The binder covers a largely helical surface of a bacterial FR47-like protein, where exposed aromatic rings lie among charged and polar side chains, with loops along the edges. It is an 84-residue minibinder that makes most of its contacts through its second helix, with a few from its first.

Target sequence: MIKTLTLDEIEKYKGEMAKIYKEVFKSDDFSANFLITRIDDSLKNNIKIVGAFENEKLIGFVYGFDFLKENWWAMQVDSQLPKGIDWYKNTFELNELAVLENYQGKGYGKKLMKCLIENLGNDKILLSTKKFNNDKIINFYHKLGFEDLVNPFEYPNGDYETSIILCFKK

Starting binder sequence: KKIEIVVRVGERVVTFNPEDLEELAEQILDFVEEYFKDGDPEEVKIIVKNKDKFSDKKLKRVLRDLEEYLRSRGYNVTFKLVKE

Structure prediction before any mutation:
Amino acid sequence: MIKTLTLDEIEKYKGEMAKIYKEVFKSDDFSANFLITRIDDSLKNNIKIVGAFENEKLIGFVYGFDFLKENWWAMQVDSQLPKGIDWYKNTFELNELAVLENYQGKGYGKKLMKCLIENLGNDKILLSTKKFNNDKIINFYHKLGFEDLVNPFEYPNGDYETSIILCFKK
Amino acid sequence: KKIEIVVRVGERVVTFNPEDLEELAEQILDFVEEYFKDGDPEEVKIIVKNKDKFSDKKLKRVLRDLEEYLRSRGYNVTFKLVKE
Repeated sequence: MIKTLTLDEIEKYKGEMAKIYKEVFKSDDFSANFLITRIDDSLKNNIKIVGAFENEKLIGFVYGFDFLKENWWAMQVDSQLPKGIDWYKNTFELNELAVLENYQGKGYGKKLMKCLIENLGNDKILLSTKKFNNDKIINFYHKLGFEDLVNPFEYPNGDYETSIILCFKK
Repeated sequence: KKIEIVVRVGERVVTFNPEDLEELAEQILDFVEEYFKDGDPEEVKIIVKNKDKFSDKKLKRVLRDLEEYLRSRGYNVTFKLVKE
């Protein structure tokens, strides 16, 4: 089952989202728990979370929130966005997409993204993903209709892998 | 091997010896909050040196998340990971 979470369901499942994040990205506990902090901080920014469920168990999710000038990621990408578009009008930033390893390759990522796209009021979606050794993920977004917006993209402080900013326009 | 994290802000240098990344994050948060009590609103560059106890990838993720957290709380910090 695929559904957009209500505010009560976000509170109920955000702990499981952190566990999924830790497993999928093989993160430390701080980074996994920071996902909960980011969700809580983004409740005021029109957060959207879509969950994938098997036997009433959360097995994957996608989430993001309004792309706003004061947001951390917005500050990282702002100077490299193409001019002539107001990127802070009706744009959604996609923060994380994760599906438990045992459920990958079964179409859950596509279903999560389609549900998100169909239920968003925003007319644009921005995300970044790593550029190198990542063709499978990049092609996944391309098949959904995302296009390269900035390629390559380098984060300003240089501590991140070379990336691509992808854009979906409704 | 015990991790040594050296944090430099201007003339101030502090060394941490955390057991794990969660303890490191707490130590850095405490240091930054104390630094900003004395009130420099300008951007502060924090140099972090890692002596190979933690993977660079995991440490960079933690520092990215800390930077995001601190900036959202009004602390104008930038972390730079260096290797010695």

All structures and outcomes here come from a prediction model rather than from measurement, and real binding may differ. Every substitution is in the binder, and each design is built on and compared with the working design, the best one so far.

Q: Binder V62 grazes the target's D28, F30 and S31, while binder E68 lies against the target's F34 and W72 and forms a salt bridge with its R38. What does V62F+E68F do?

A: It is predicted to destabilize the complex greatly, and the model finds no reliable placement for the binder. A phenylalanine at 68 cannot form the salt bridge, and either new ring could crowd the interface. The starting sequence remains the working design.

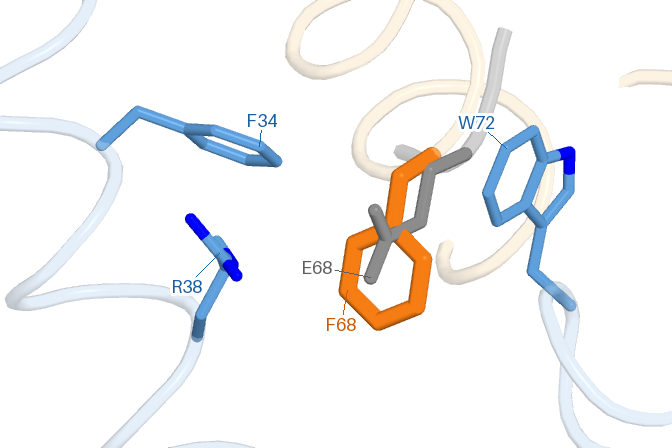
E68F beside F34, R38 and W72, with the old side chain in gray, the new one in orange and target residues in blue. These views use one predicted model apiece and draw its polar contacts as dashes; the text goes by what most predictions agree on, which may be fewer bonds.

Q: Binder D65 hydrogen-bonds to target S31, rests on F34 and pairs with R38, and binder R73 pairs with target D41. How does D65M+R73E fare?

A: Predicted affinity is lower, and the binding geometry becomes uncertain. Methionine gives up the polar contacts at 65, while glutamate at 73 would face another acid. Either could account for the loss, and neither is kept.

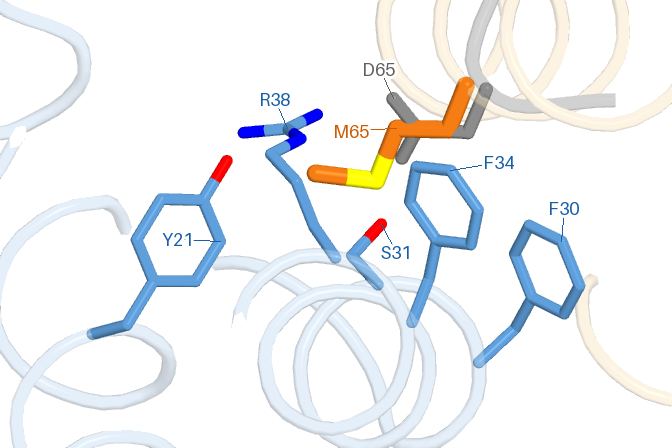
D65M among target residues F30, S31, F34 and R38.

Q: What about E68K+Y69S, which changes the partner of target R38 and a tyrosine that leans on target F34 and T37?

A: The model gives a large predicted loss and cannot settle on a pose. Lysine would bring a positive charge up to the target's arginine, and serine is probably too small to cover the surface that the tyrosine ring does.

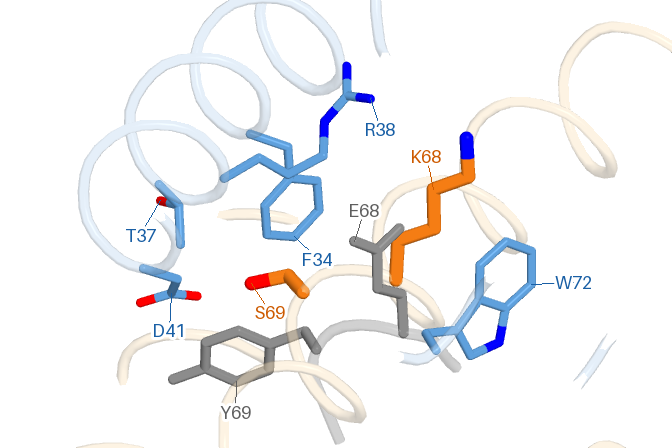
E68K+Y69S with target F34, T37, R38 and W72.

Q: Binder E26 has no steady contact with the target, and R73 holds the salt bridge to target D41. What follows from E26D+R73K?

A: This design is much less likely to bind, by the model, and has no dependable pose, although both charges are preserved. Lysine may lack the reach and hydrogen-bonding geometry of arginine, or aspartate may weaken the first helix. The pair does not separate these possibilities.

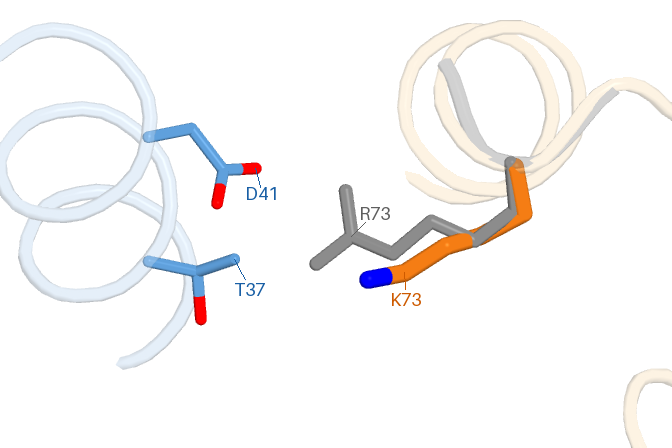
R73K near target T37 and D41.

Q: Binder K58 only brushes target K26. What is the effect of K58A?

A: Predicted affinity falls sharply, and the binder's position becomes unclear. So light a contact does not explain the result. The starting sequence is still the working design.

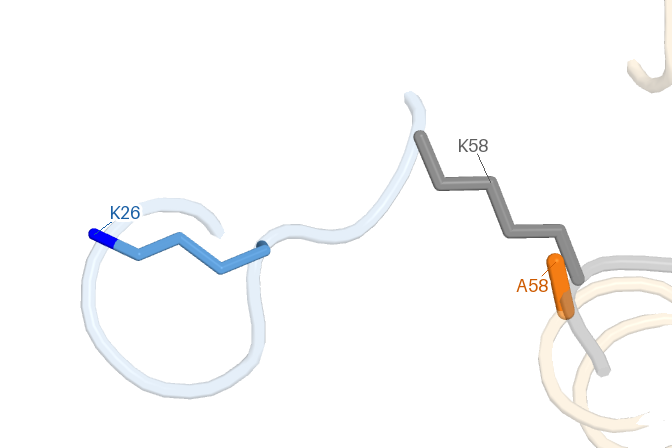
K58A next to target K26.

Q: Binder R64 lies against target W72 and Y160, one helical turn from E68 and its salt bridge. How does R64K+E68L compare?

A: It brings a large predicted loss, with no trustworthy arrangement of the two chains. Leucine could suit the nearby rings, but it would leave target R38 without one of its acidic partners. That seems a likelier cause than the exchange of one long cation for another.

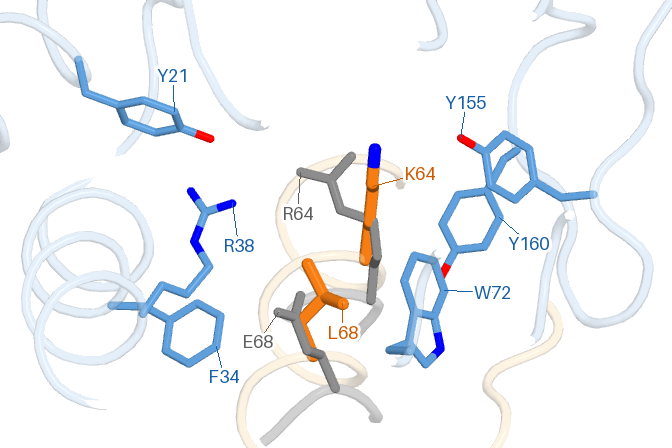
R64K+E68L with target F34, R38, W72 and Y160.

Q: Binder K60 touches target D159, K80 skims target N157 and D159, and E68 pairs with target R38. What comes of K60Y+E68L+K80H?

A: The three together are predicted to destabilize the complex severely, leaving its geometry unresolved. Besides removing the salt bridge at 68, they take two positive charges away from an acidic target loop, which may add to the cost.

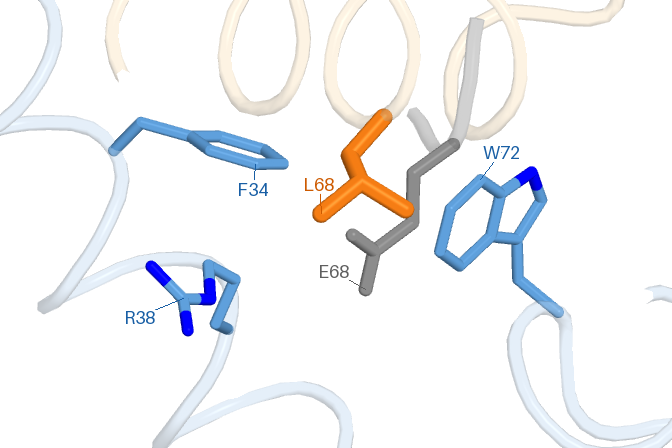
E68L beside target F34, R38 and W72.

Q: And R64W+E68L, which replaces the arginine on target W72 and Y160 along with the glutamate on target F34, W72 and R38?

A: The design is less likely to bind, by the model, and no pose is convincing. Tryptophan offers a broad face to the target's rings but evidently does not rescue this combination. Every design lacking E68 has lost ground, which suggests that the acid matters, though it has never been changed alone.

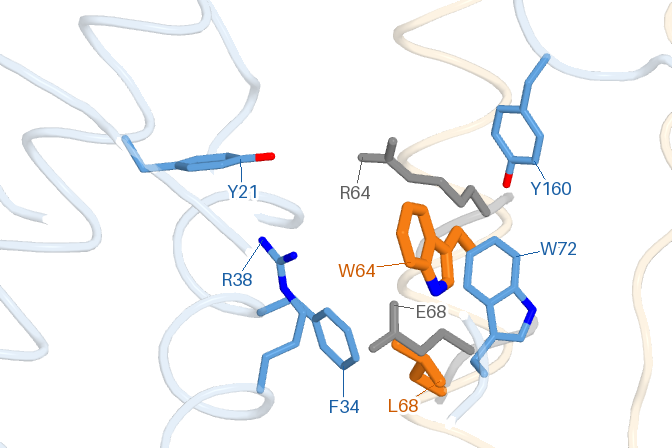
R64W+E68L with target F34, R38, W72 and Y160.

Q: Binder R61 rests on target S27 and S31, Y69 on target F34 and T37, and K80 sits at the fringe of target N157 and D159. Where does R61W+Y69M+K80R lead?

A: To a predicted loss, without a well-defined complex. A bulky ring may fit poorly against the two serines, and flexible methionine may cover F34 less well than a flat ring does. None of the three is carried forward.

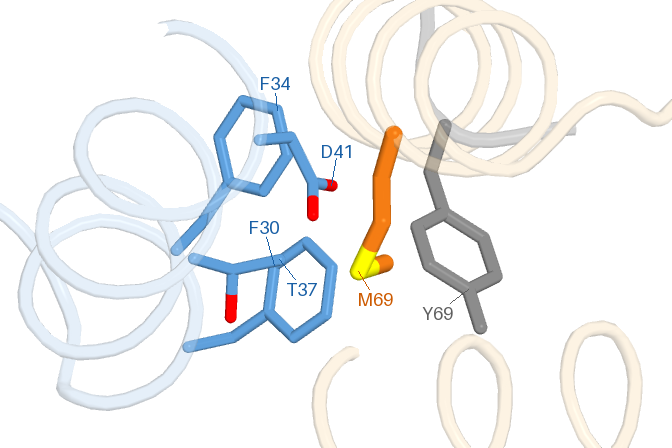
Y69M near target F30, F34 and T37.

Q: Binder D65 engages target S31, F34 and R38, Y69 lies on target F34 and T37, and R71 hardly reaches target W72. What does D65N+Y69F+R71W do?

A: It is predicted to stabilize the complex and becomes the working design. N65 hydrogen-bonds to target S31 and R38 and packs against F30 and F34, so a neutral amide can serve here. F69 keeps the tyrosine's contacts, W71 settles on target W72 and M75, and binder V62 now rests on target D28. The added nonpolar contact at 71 is a plausible source of the gain, but the three substitutions share the credit.

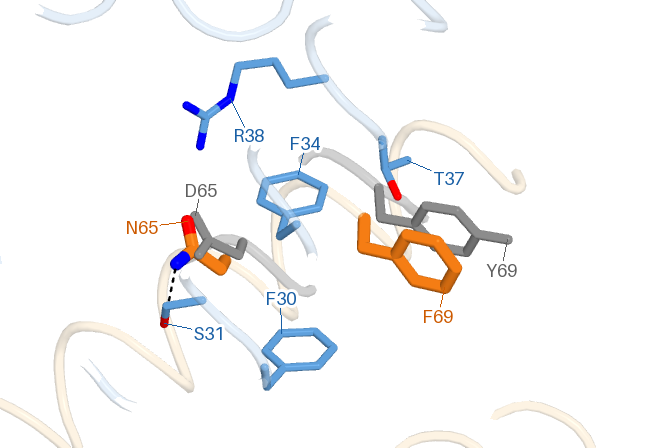
D65N+Y69F among target F30, S31, F34, T37 and R38.

Q: In this working design, binder L29 has no lasting target contact and V62 touches target D28. What happens with L29F+V62L?

A: Predicted affinity is essentially unchanged, so the pair is not adopted. L62 reaches target F30 as well as D28, while F29 makes no steady contact. Binder R61 gains a hydrogen bond to target Y21 but loses its hold on S31 and the F25 backbone, and binder K60 leaves target D159. These shifts may cancel out.

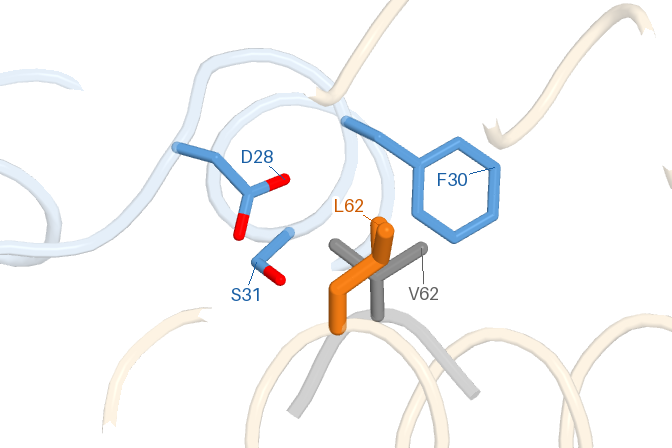
V62L beside target D28, F30 and S31.

Q: Binder L66 sits against the ring of target F30. How does L66Q fare?

A: It is predicted to destabilize the complex. Q66 still touches F30, and binder R61 picks up a hydrogen bond to target Y21, but a polar amide is probably a poorer partner for the ring than leucine. Because this substitution comes alone, the loss can be assigned to position 66.

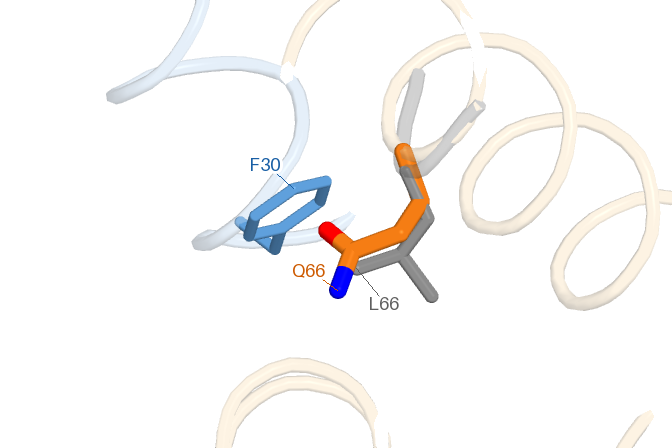
L66Q against target F30.

Q: Binder N65 hydrogen-bonds to target S31 and R38, L66 covers target F30, and E67 lightly touches target W72 and Y160. What is the result of N65R+L66I+E67R?

A: Predicted affinity is far lower, and the model cannot place the binder with confidence. Arginine at 65 would put a long, positive side chain close to target R38. Isoleucine's branching and the charge reversal at 67 may also contribute.

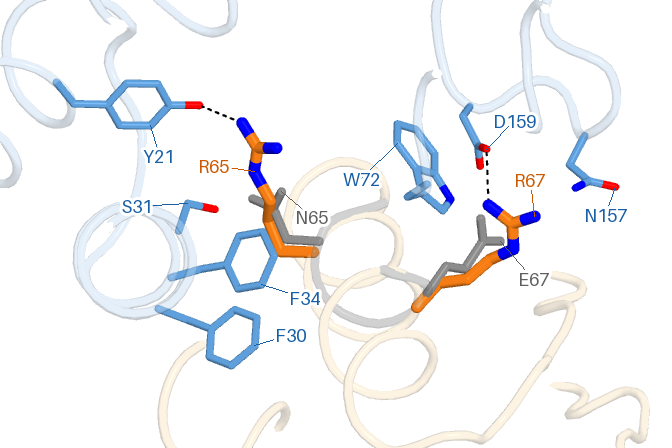
N65R+E67R with target S31, F34, W72, N157 and D159.

Q: Binder R61 now packs on target Y21, S27 and S31 and hydrogen-bonds to the F25 backbone, while R64 lies on target Y160. What does R61Q+R64V change?

A: The outcome is a predicted loss. Q61 only grazes target Y21 and Y160, V64 touches target W72 and Y160, and binder N65 loses its hydrogen bond to target R38. Glutamine seems too short to replace the arginine's network, though the valine may share the blame.

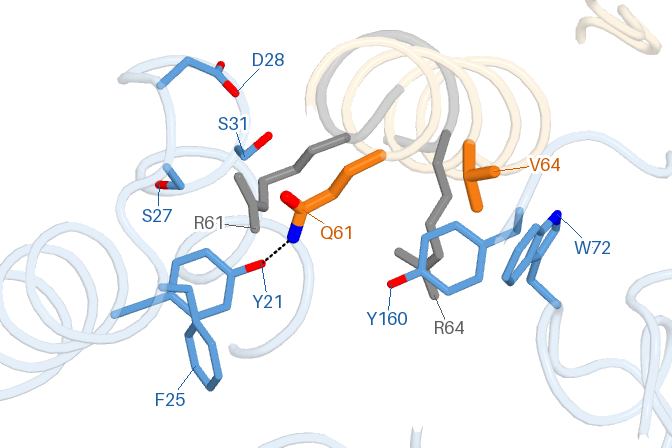
R61Q+R64V with target Y21, F25, S27, S31, W72 and Y160.

Q: Binder E68 and R73 form salt bridges with target R38 and D41, and binder S72 just reaches that same aspartate. What about E68A+S72V+R73L?

A: By the model, this design is far less likely to bind, and it has no reliable pose. Both salt bridges are removed at once, and the nonpolar replacements would offer little to the two charged target residues.

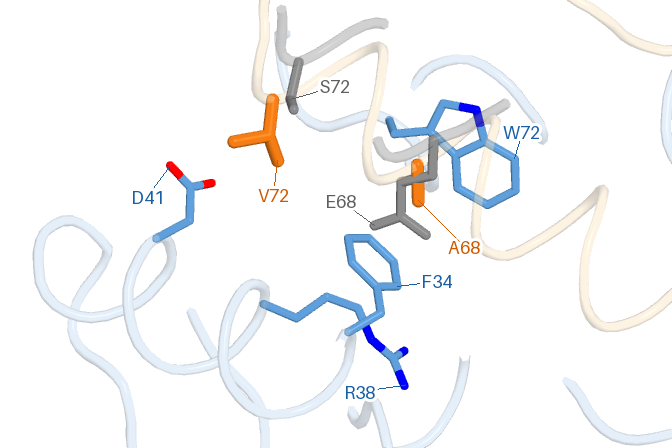
E68A+S72V near target F34, R38, D41 and W72.

Q: Binder E22 sits close to the like charge of target D29, and R64 rests on target Y160. How does E22N+R64K compare?

A: It gives a predicted gain and takes over as the working design. N22 packs against target D29 and hydrogen-bonds to the F30 backbone, while K64 touches both Y155 and Y160. Relief of charge repulsion and wider ring contact could each help. Lysine at 64 is evidently acceptable here, which supports the suspicion that E68L drove the loss when those two were paired.

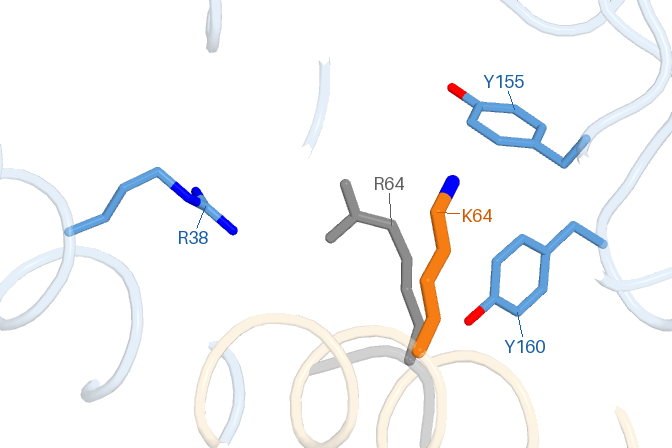
R64K with target R38, Y155 and Y160.

Q: Binder V62 still rests on target D28. What does V62L do on its own?

A: Predicted affinity is higher, and the substitution is kept. L62 contacts target D28 and F30, probably because the longer side chain fills the space beside the ring. Binder L29 now packs on F30 too. Binder N22 trades its hydrogen bond to the F30 backbone for bonds to the side chain and backbone of target D29, and binder L21 loses touch with target D28. The earlier neutral result with V62L could reflect either the accompanying L29F or the different residues at 22 and 64.

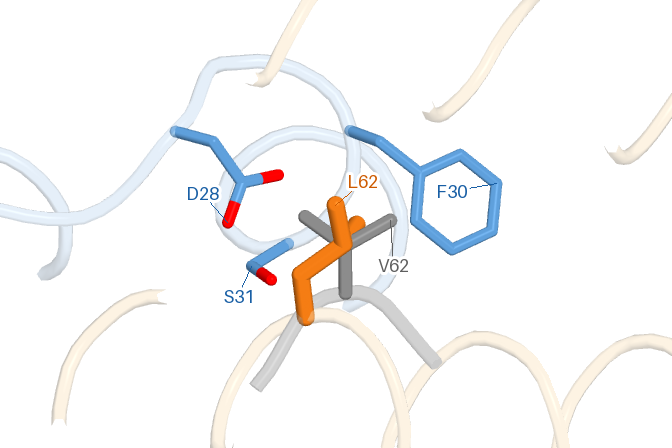
V62L on its own, with target D28, F30 and S31.

Q: Which design is best overall?

A: The one carrying E22N+V62L+R64K+D65N+Y69F+R71W. By the model, it is far more likely to bind than the starting sequence, and its interface is confidently predicted.

Final binder sequence: KKIEIVVRVGERVVTFNPEDLNELAEQILDFVEEYFKDGDPEEVKIIVKNKDKFSDKKLKRLLKNLEEFLWSRGYNVTFKLVKE

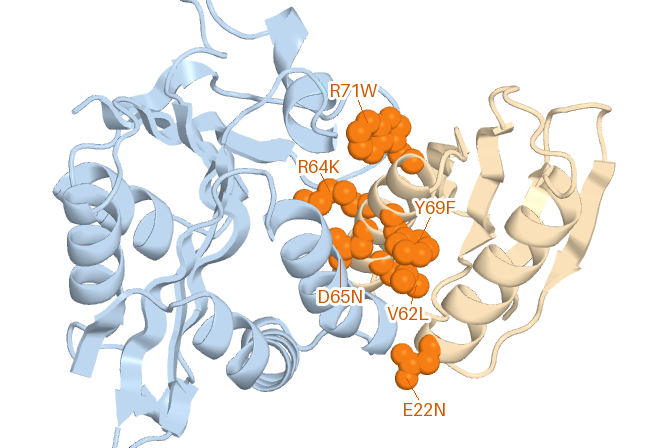
The whole final complex, with the target in pale blue, the binder in pale orange and the side chains that differ from the start as orange spheres.

Q: What does this target want from a binder?

A: The predictions favor nonpolar cover for its exposed rings. Leucines at binder positions 62 and 66 meet target F30, and these preferences rest on single substitutions. With less certainty, they favor an aromatic ring at 69 on target F34 and T37, tryptophan at 71 on target W72 and M75, and lysine at 64 along target W72, Y155 and Y160.

Around this packing, the model favors matched polar partners: glutamate at 68 for target R38, arginine at 73 for target D41, asparagine at 65 for target S31 and R38, arginine at 61 reaching target Y21, and a neutral amide at 22 beside target D29.

The predictions argue against removing either salt bridge, placing like charges near target R38 or D41, and putting a polar side chain at 66, although only the last was tested alone. They also favor keeping binder K58, whose replacement by alanine is costly for reasons its contacts do not reveal.